# Shaping a minibinder against a grapevine methyltransferase

The starting design is a 74-residue minibinder that lays one helix and two strands against its target, the chloroplastic 2-phytyl-1,4-beta-naphthoquinone methyltransferase of Vitis vinifera. Every structure and binding effect here is computed, not measured.

Target: MIYFYHHFLDLCCGSGDLAFLLSERVGSDGKVIGFDFSRKQLSVASLRQHLLSKACYKNIEWIEGDAIELPFSDCSFDAITMGYGLRNVFDRCKAMQEMFRVLKPGQGYPSLISIKALNHLLHQLRYC

Starting design: SRFRETIDILRDVLQRPFEERVAAGEEKVDFLVLVAEPDPDDPDDPDAPRIRLFAMEGIDREEFDEFLDEMRAA

Predicted starting complex, target first:
Amino acid sequence: MIYFYHHFLDLCCGSGDLAFLLSERVGSDGKVIGFDFSRKQLSVASLRQHLLSKACYKNIEWIEGDAIELPFSDCSFDAITMGYGLRNVFDRCKAMQEMFRVLKPGQGYPSLISIKALNHLLHQLRYC
Amino acid sequence: SRFRETIDILRDVLQRPFEERVAAGEEKVDFLVLVAEPDPDDPDDPDAPRIRLFAMEGIDREEFDEFLDEMRAA
Repeated sequence: MIYFYHHFLDLCCGSGDLAFLLSERVGSDGKVIGFDFSRKQLSVASLRQHLLSKACYKNIEWIEGDAIELPFSDCSFDAITMGYGLRNVFDRCKAMQEMFRVLKPGQGYPSLISIKALNHLLHQLRYC
Repeated sequence: SRFRETIDILRDVLQRPFEERVAAGEEKVDFLVLVAEPDPDDPDDPDAPRIRLFAMEGIDREEFDEFLDEMRAA
């Protein structure tokens, strides 16, 4: 059987705005995890999920935690989004290491990054 | 391809969050997007790209449009 399911991780998802949009596109066959440090934000997200009552939203799971220690297996996700970037993350290097760890590899080694990302993040990656 | 489908999904969904944050008074918007990049043509090359990072940090409308174009071209 050929799988076409997409598995997305939305880090620092807050009350779920981006996670809901991702879920609408991947549908009930996909999976979206909304991950946030704030239990209060995830409670709002869960309530919104319940009230909106769409079939595609049933595949959204909300998980509380810290991005520097993701509770997911290696190579689990097709993509990771972070709506506020790394500016609110205390340990950017460790958070990036965890993101690379849980992201499904394509067909090789760490890839091209944009110049803006390079200036902001590459220095931290090298010390990790 | 799975990579192309993933990119298309992300391009479709990022537009609204950007516009809503601008409408809420944010003059600069940050996003960070990482995508698994399949390379079926060269799976054993140690230098082959594996993860595509798209970073938007402090981005206005024009830069956001360029960011979406970069994603489309990937």

The binder's first helix rests on target Phe8, Leu21 and Arg25. Its first strand pairs with the backbone of target Asp78, Ile80 and Met82, while its second reaches target Phe100, Leu103 and Ser111. Each variant is made from, and compared with, the incumbent, the best design so far.

## The two strands and their surroundings

R50Q changes a second-strand arginine that lies against target Tyr109. Computed binding goes down. The glutamine only grazes target Pro105, Gly108 and Ser111, so it probably offers this loop too little surface.

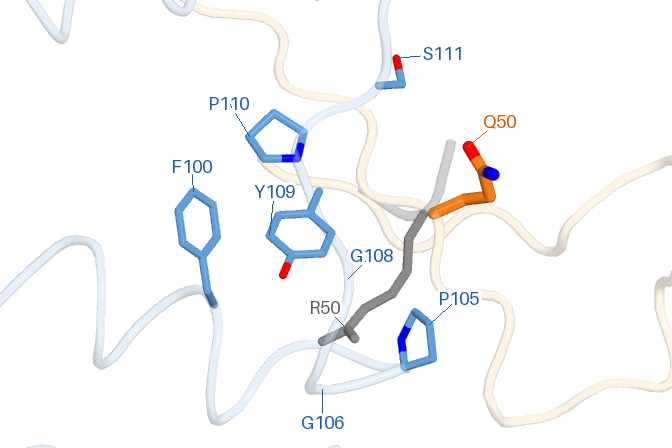
R50Q near target Tyr109 and Ser111, with the old side chain gray, the new one orange and target residues blue. The close-ups each come from a single predicted structure, whose polar contacts are dashed; only those that persist from model to model count as bonds in the text.

A36R+I51V alters a first-strand alanine touching target Asp78 and Lys104, and a second-strand isoleucine touching target Phe100 and Leu103. The modelled interface improves, and this becomes the incumbent. Binder Arg36 adds a salt bridge to target Asp78 and hydrogen bonds to the backbone of Cys75 and Phe77, while binder Val51 keeps the hydrophobic contacts. The polar bonds are a plausible cause, but neither mutation is tested alone.

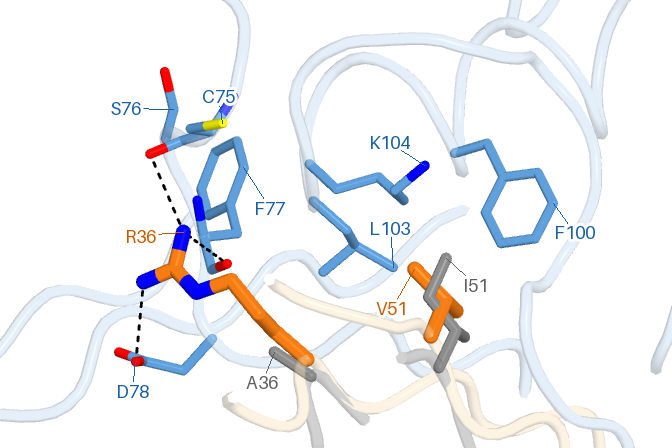
A36R+I51V with target Cys75, Phe77, Asp78, Phe100 and Leu103.

R52E reverses the charge of a second-strand residue resting on target Leu112. The variant is expected to be a much weaker binder. The glutamate hardly reaches that leucine, the binder shifts, and its Arg36 loses the newly gained bonds. Binder Arg52 may help hold the strands in position.

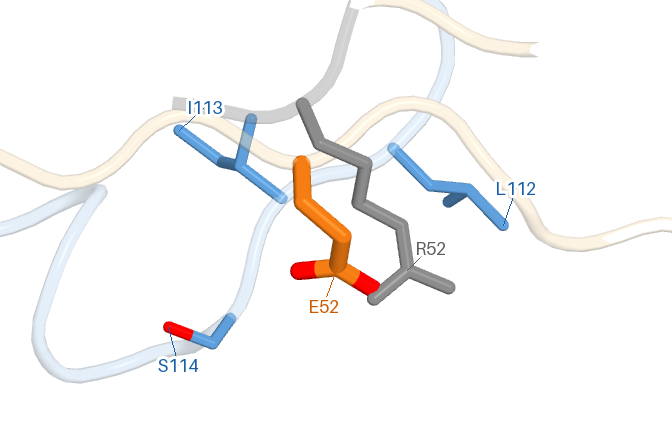
R52E beside target Leu112, Ile113 and Ser114.

L10P+A55D replaces a first-helix leucine touching target Phe8 and a second-strand alanine skimming target Ile115, Ala117 and Leu121. By the model, the variant is far less likely to bind, and it cannot be placed reliably. Proline may break the helix, or aspartate may be costly among nonpolar neighbors; the two effects cannot be separated.

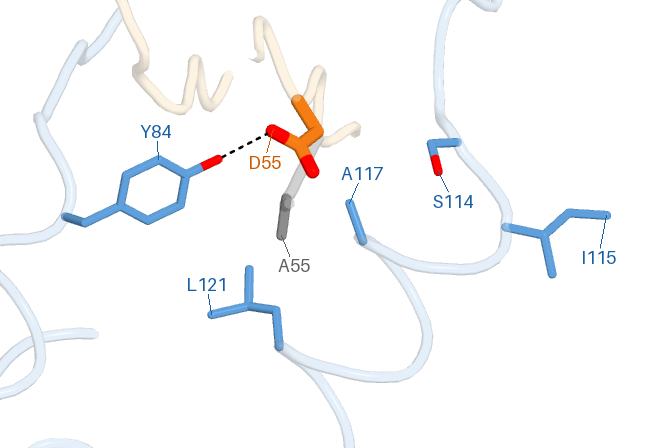
A55D among target Ile115, Ala117 and Leu121.

V51M lengthens the side chain seated against target Phe100, Leu103, Lys104 and Pro110. This is computed to be strongly unfavorable. Methionine keeps all but the lysine contact, while binder Arg21 loses its hydrogen bond to target Gly83. A long side chain may fit here only by disturbing other contacts.

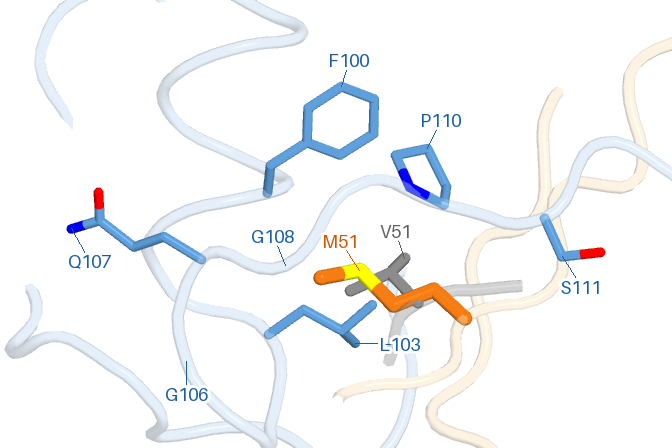
V51M with target Phe100, Leu103 and Pro110.

R52V+E57Y changes second-strand residues that touch target Leu112 and Leu121, respectively. Computed binding falls sharply. The valine loses its leucine partner, and the tyrosine meets target His120. This again suggests that binder Arg52 matters, although the tyrosine may share the blame.

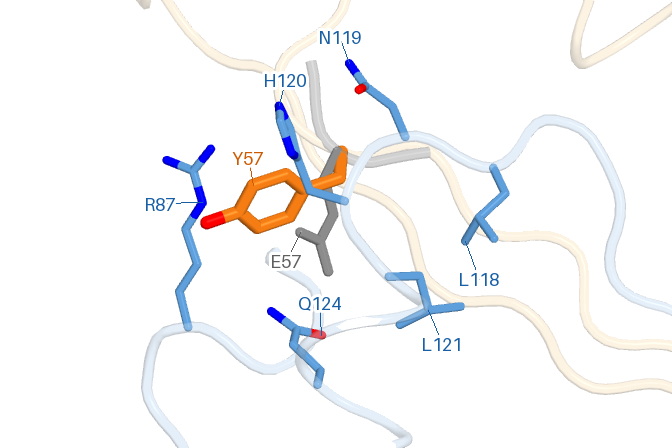
E57Y near target His120, Leu121 and Gln124.

L53F enlarges a second-strand leucine in light contact with target Met96, Leu112 and Ile113. The modelled interface deteriorates greatly. Phenylalanine gains contacts, including target Phe100 and Pro110, but binder Arg36 loses its bonds to target Cys75 and Phe77. Local packing may come at the expense of the neighboring strand.

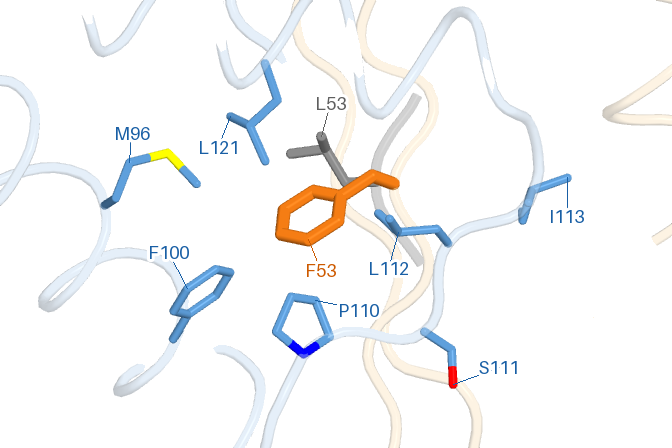
L53F among target Met96, Phe100, Pro110 and Leu112.

V51G removes the side chain facing target Phe100 and Leu103. The variant is expected to be a weaker binder. Glycine reaches neither residue and probably loosens the strand. Together with the methionine result, this suggests a preference for a compact, branched side chain.

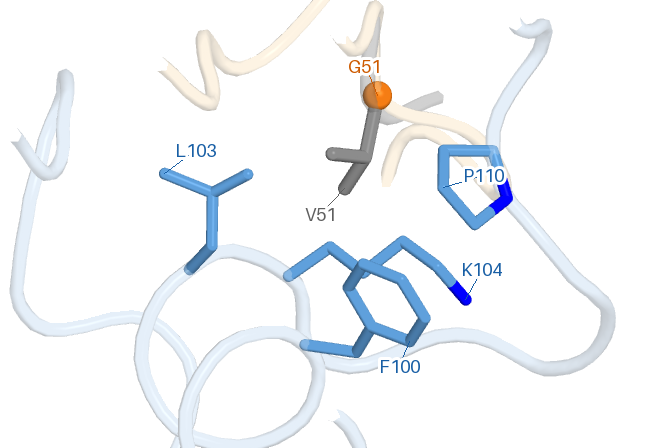
V51G opposite target Phe100, Leu103 and Lys104.

V33E puts a charge in the first strand, where valine only brushes target Ile80 and Thr81. The mutation is computed to be highly unfavorable, and no dependable binding arrangement emerges. Valine favors strand structure, so its role may be to shape the pairing segment.

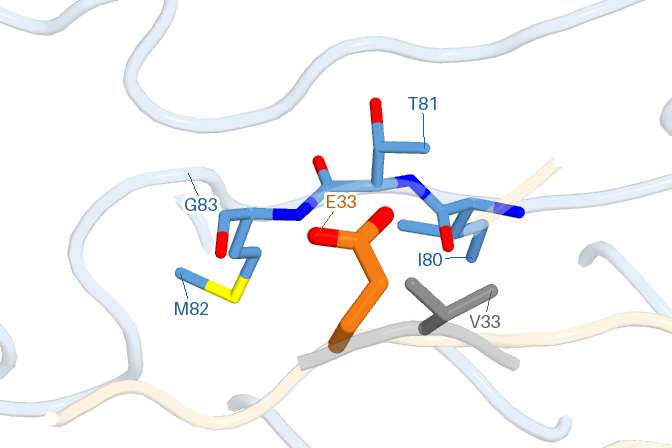
V33E, overlaid on the earlier design's pose, near target Ile80 and Thr81.

V35E makes the same substitution at a valine lightly touching target Asp78 and Ala79. The variant is much less likely to bind, by the model, which finds no convincing placement. This valine, too, probably supports the binder's fold: a residue can matter while making little contact.

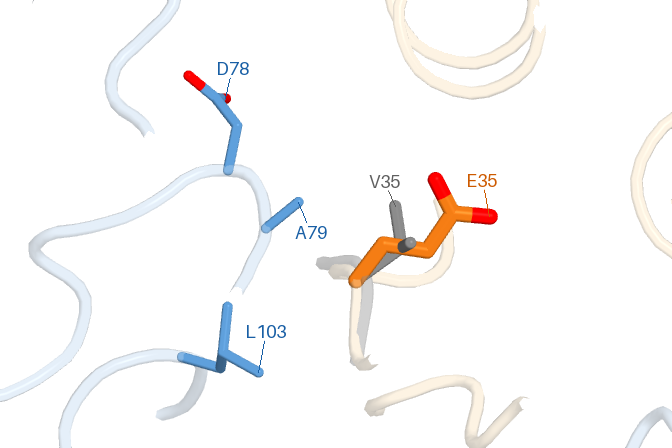
V35E beside target Asp78, Ala79 and Leu103.

## The first helix and the ends of the strands

P17D replaces a first-helix proline lying against target Leu21. Computed binding goes up, and the mutation is carried forward. The aspartate touches both Leu18 and Leu21 of the target, and binder Arg16 gains a salt bridge to target Glu24. Since leucines offer a charge no partner, the benefit may come from a helix that settles better without proline.

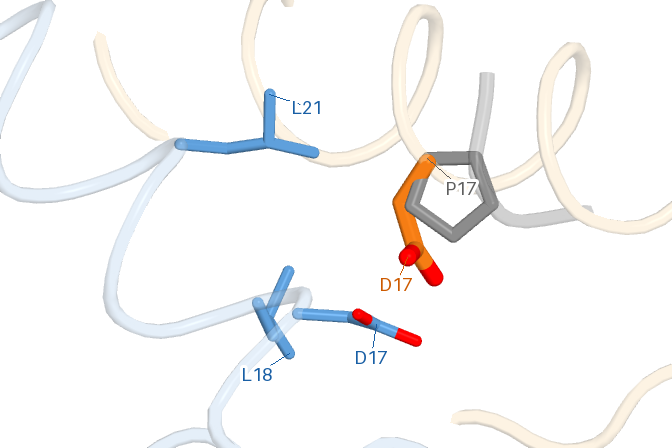
P17D near the target's Asp17, Leu18 and Leu21.

E5N+A55V changes a first-helix glutamate grazing target His6, and an alanine that now touches target Ile115 and pairs with the backbone of Ser114 and Lys116. Computed binding is about the same, so the incumbent stays. The asparagine contacts target Phe4 and His6, while the valine has no lasting partner. A gain and a loss may cancel.

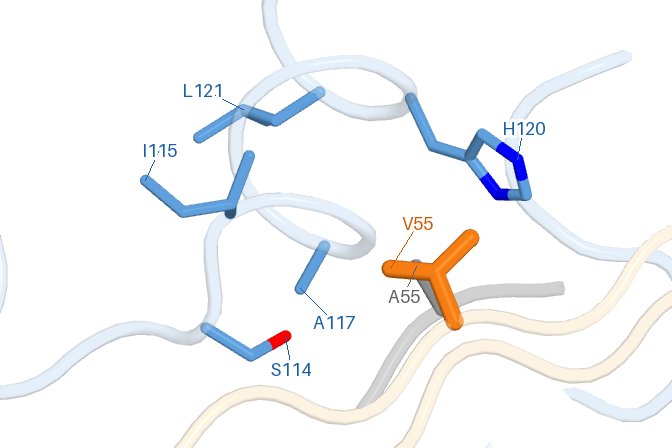
A55V near target Ser114, Ile115 and Ala117.

D30S+P49V replaces a first-strand aspartate that touches target Tyr84 and forms a salt bridge with Arg87, plus a second-strand proline just reaching target Lys104. The variant is expected to be a stronger binder and becomes the incumbent. Serine trades the salt bridge for a backbone hydrogen bond with target Tyr84, and valine settles against target Lys104 and Pro105. Longer strand pairing, added packing or both could explain the gain.

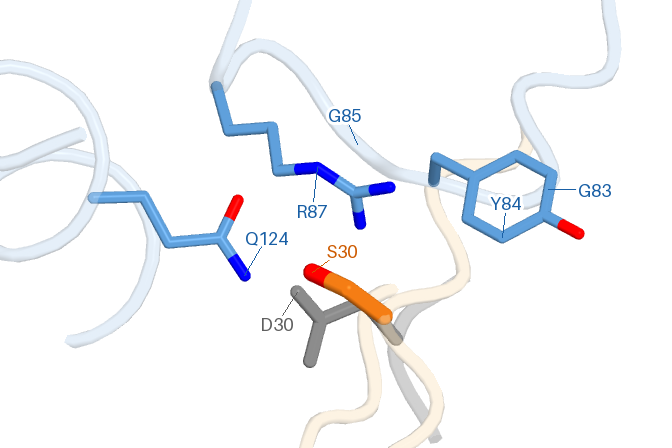
D30S with target Gly83, Tyr84 and Arg87.

R36Y+E57H exchanges the arginine bonded to target Cys75, Phe77 and Asp78, and a glutamate that now only skims target Gln124. The modelled interface deteriorates markedly. Tyrosine retains only target Leu103, losing even the backbone pairing, and histidine makes little contact. The lost polar network is the likelier cause, though the mutations are not tested separately.

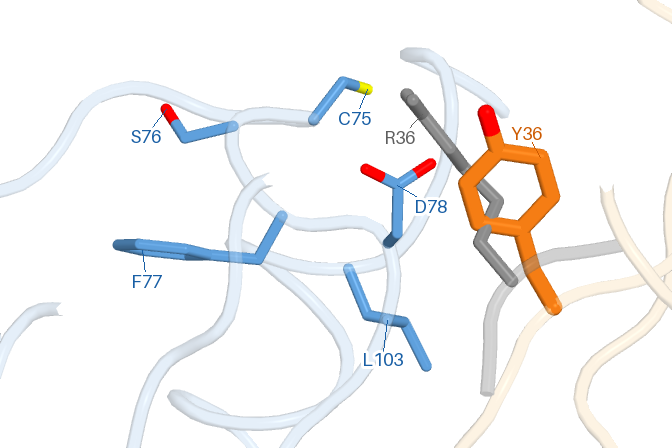
R36Y beside target Cys75, Phe77, Asp78 and Leu103.

## Around the target's loops and helices

R50Y substitutes an arginine that now rests on target Leu112. Computed binding is essentially unchanged, and the incumbent remains. Tyrosine touches target Tyr109 as well as Leu112. Its broad ring may supply the surface that glutamine lacks.

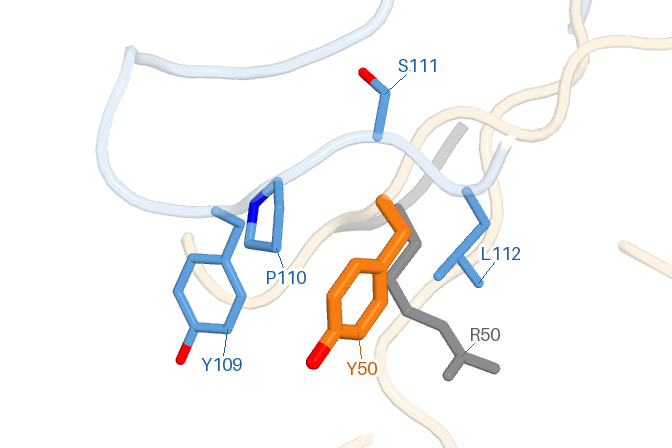
R50Y alongside target Tyr109 and Leu112.

D17W+F31M changes the helix aspartate touching target Leu18 and Leu21, and a first-strand phenylalanine touching target Gly83. The pair is computed to be neutral and is not kept. Tryptophan retains only target Leu18, while methionine adds target Leu18, Thr81 and Met82. Binder Arg21 loses its hold on target Gly83 and Tyr84, perhaps offsetting that packing.

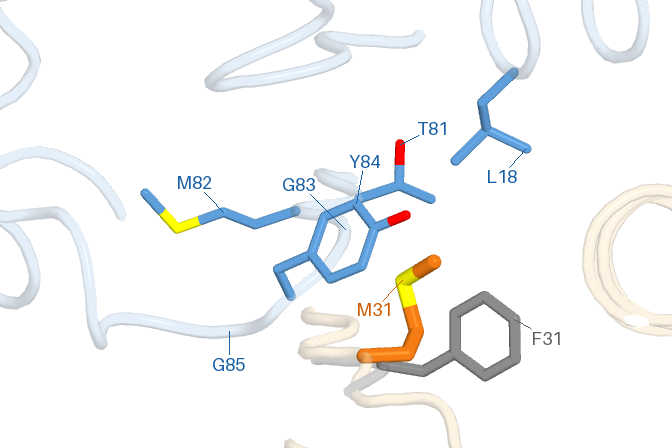
F31M among target Leu18, Thr81, Met82 and Gly83.

R2H+D12T replaces first-helix residues that form salt bridges with target Asp78 and Arg25, respectively. By the model, the variant is about as likely to bind, and the incumbent stands. Histidine hydrogen-bonds to target Asp78, and threonine still touches target Arg25. These salt bridges appear replaceable, as is common where water competes for charged groups.

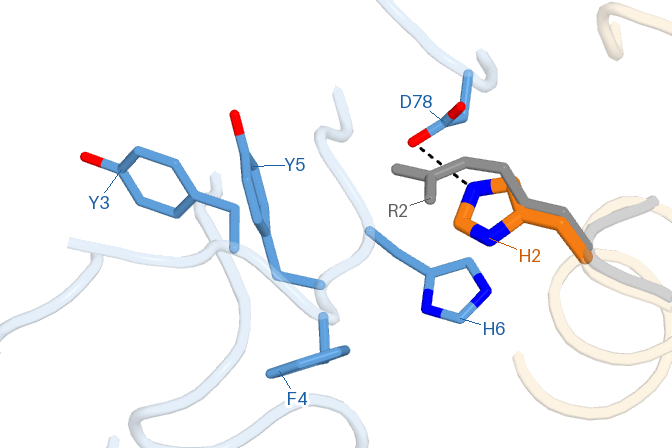
R2H near target Tyr5, His6 and Asp78.

R36K+D47L alters the arginine bonded to target Cys75, Phe77 and Asp78, and a loop aspartate brushing target Pro105. Computed binding holds level, so neither mutation is adopted. Lysine loses the salt bridge and the bond to target Cys75 but keeps hydrogen bonds to the backbone of Phe77 and Asp78. Leucine meets target Pro105 and Gln107. Lysine may be an adequate substitute, or the leucine may compensate.

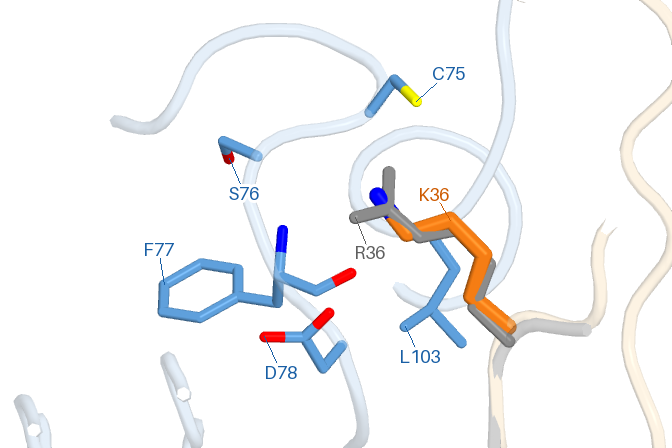
R36K with target Cys75, Phe77, Asp78 and Leu103.

L53W enlarges the leucine now touching target Ile113 and Leu121. The modelled interface is about as good as before, and the incumbent is retained. Tryptophan keeps only target Leu121. Bulk alone therefore seems not to account for the phenylalanine result, though the incumbent has changed since; the contacts leave the difference unexplained.

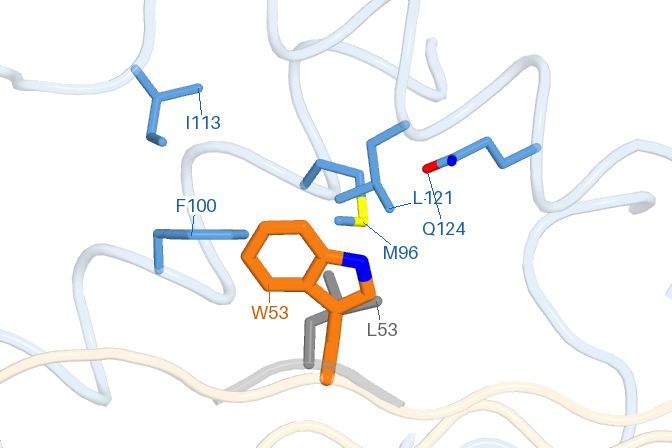
L53W among target Met96, Phe100, Ile113 and Leu121.

## The interface as a whole

The best design carries P17D+D30S+A36R+P49V+I51V. It is expected to be a much stronger binder than the start, and its interface is predicted with confidence.

Final design: SRFRETIDILRDVLQRDFEERVAAGEEKVSFLVLVREPDPDDPDDPDAVRVRLFAMEGIDREEFDEFLDEMRAA

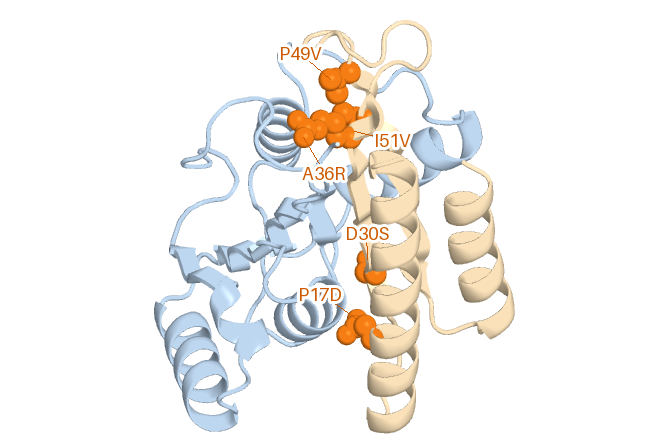
The final complex, with the target pale blue, the binder pale orange and side chains that differ from the start as orange spheres.

The predictions favor a binder strand whose positions 30, 32, 34 and 36 pair with the backbone of target Tyr84, Met82, Ile80 and Asp78. Serine suits the first position, leucines the middle two, and a long, positive side chain the last. On the second strand, they favor a compact, branched residue at 51 against target Phe100 and Leu103, valine at 49, arginine or tyrosine at 50, and arginine at 52 against target Leu112. In the modelled helix, binder Ile9, Leu10 and Val13 provide a nonpolar face for target Phe8, Leu21 and Leu22, and position 17 does better with aspartate than proline.

The predictions disfavor glutamate at binder positions 33, 35 and 52, glutamine at 50, glycine or methionine at 51, and phenylalanine at 53. Proline at 10, tyrosine at 36, valine at 52, aspartate at 55 and aromatic residues at 57 are also suspect, though seen only in paired mutations. Across these models, extra local contact is a poor trade when it disturbs the bonds along the paired strand.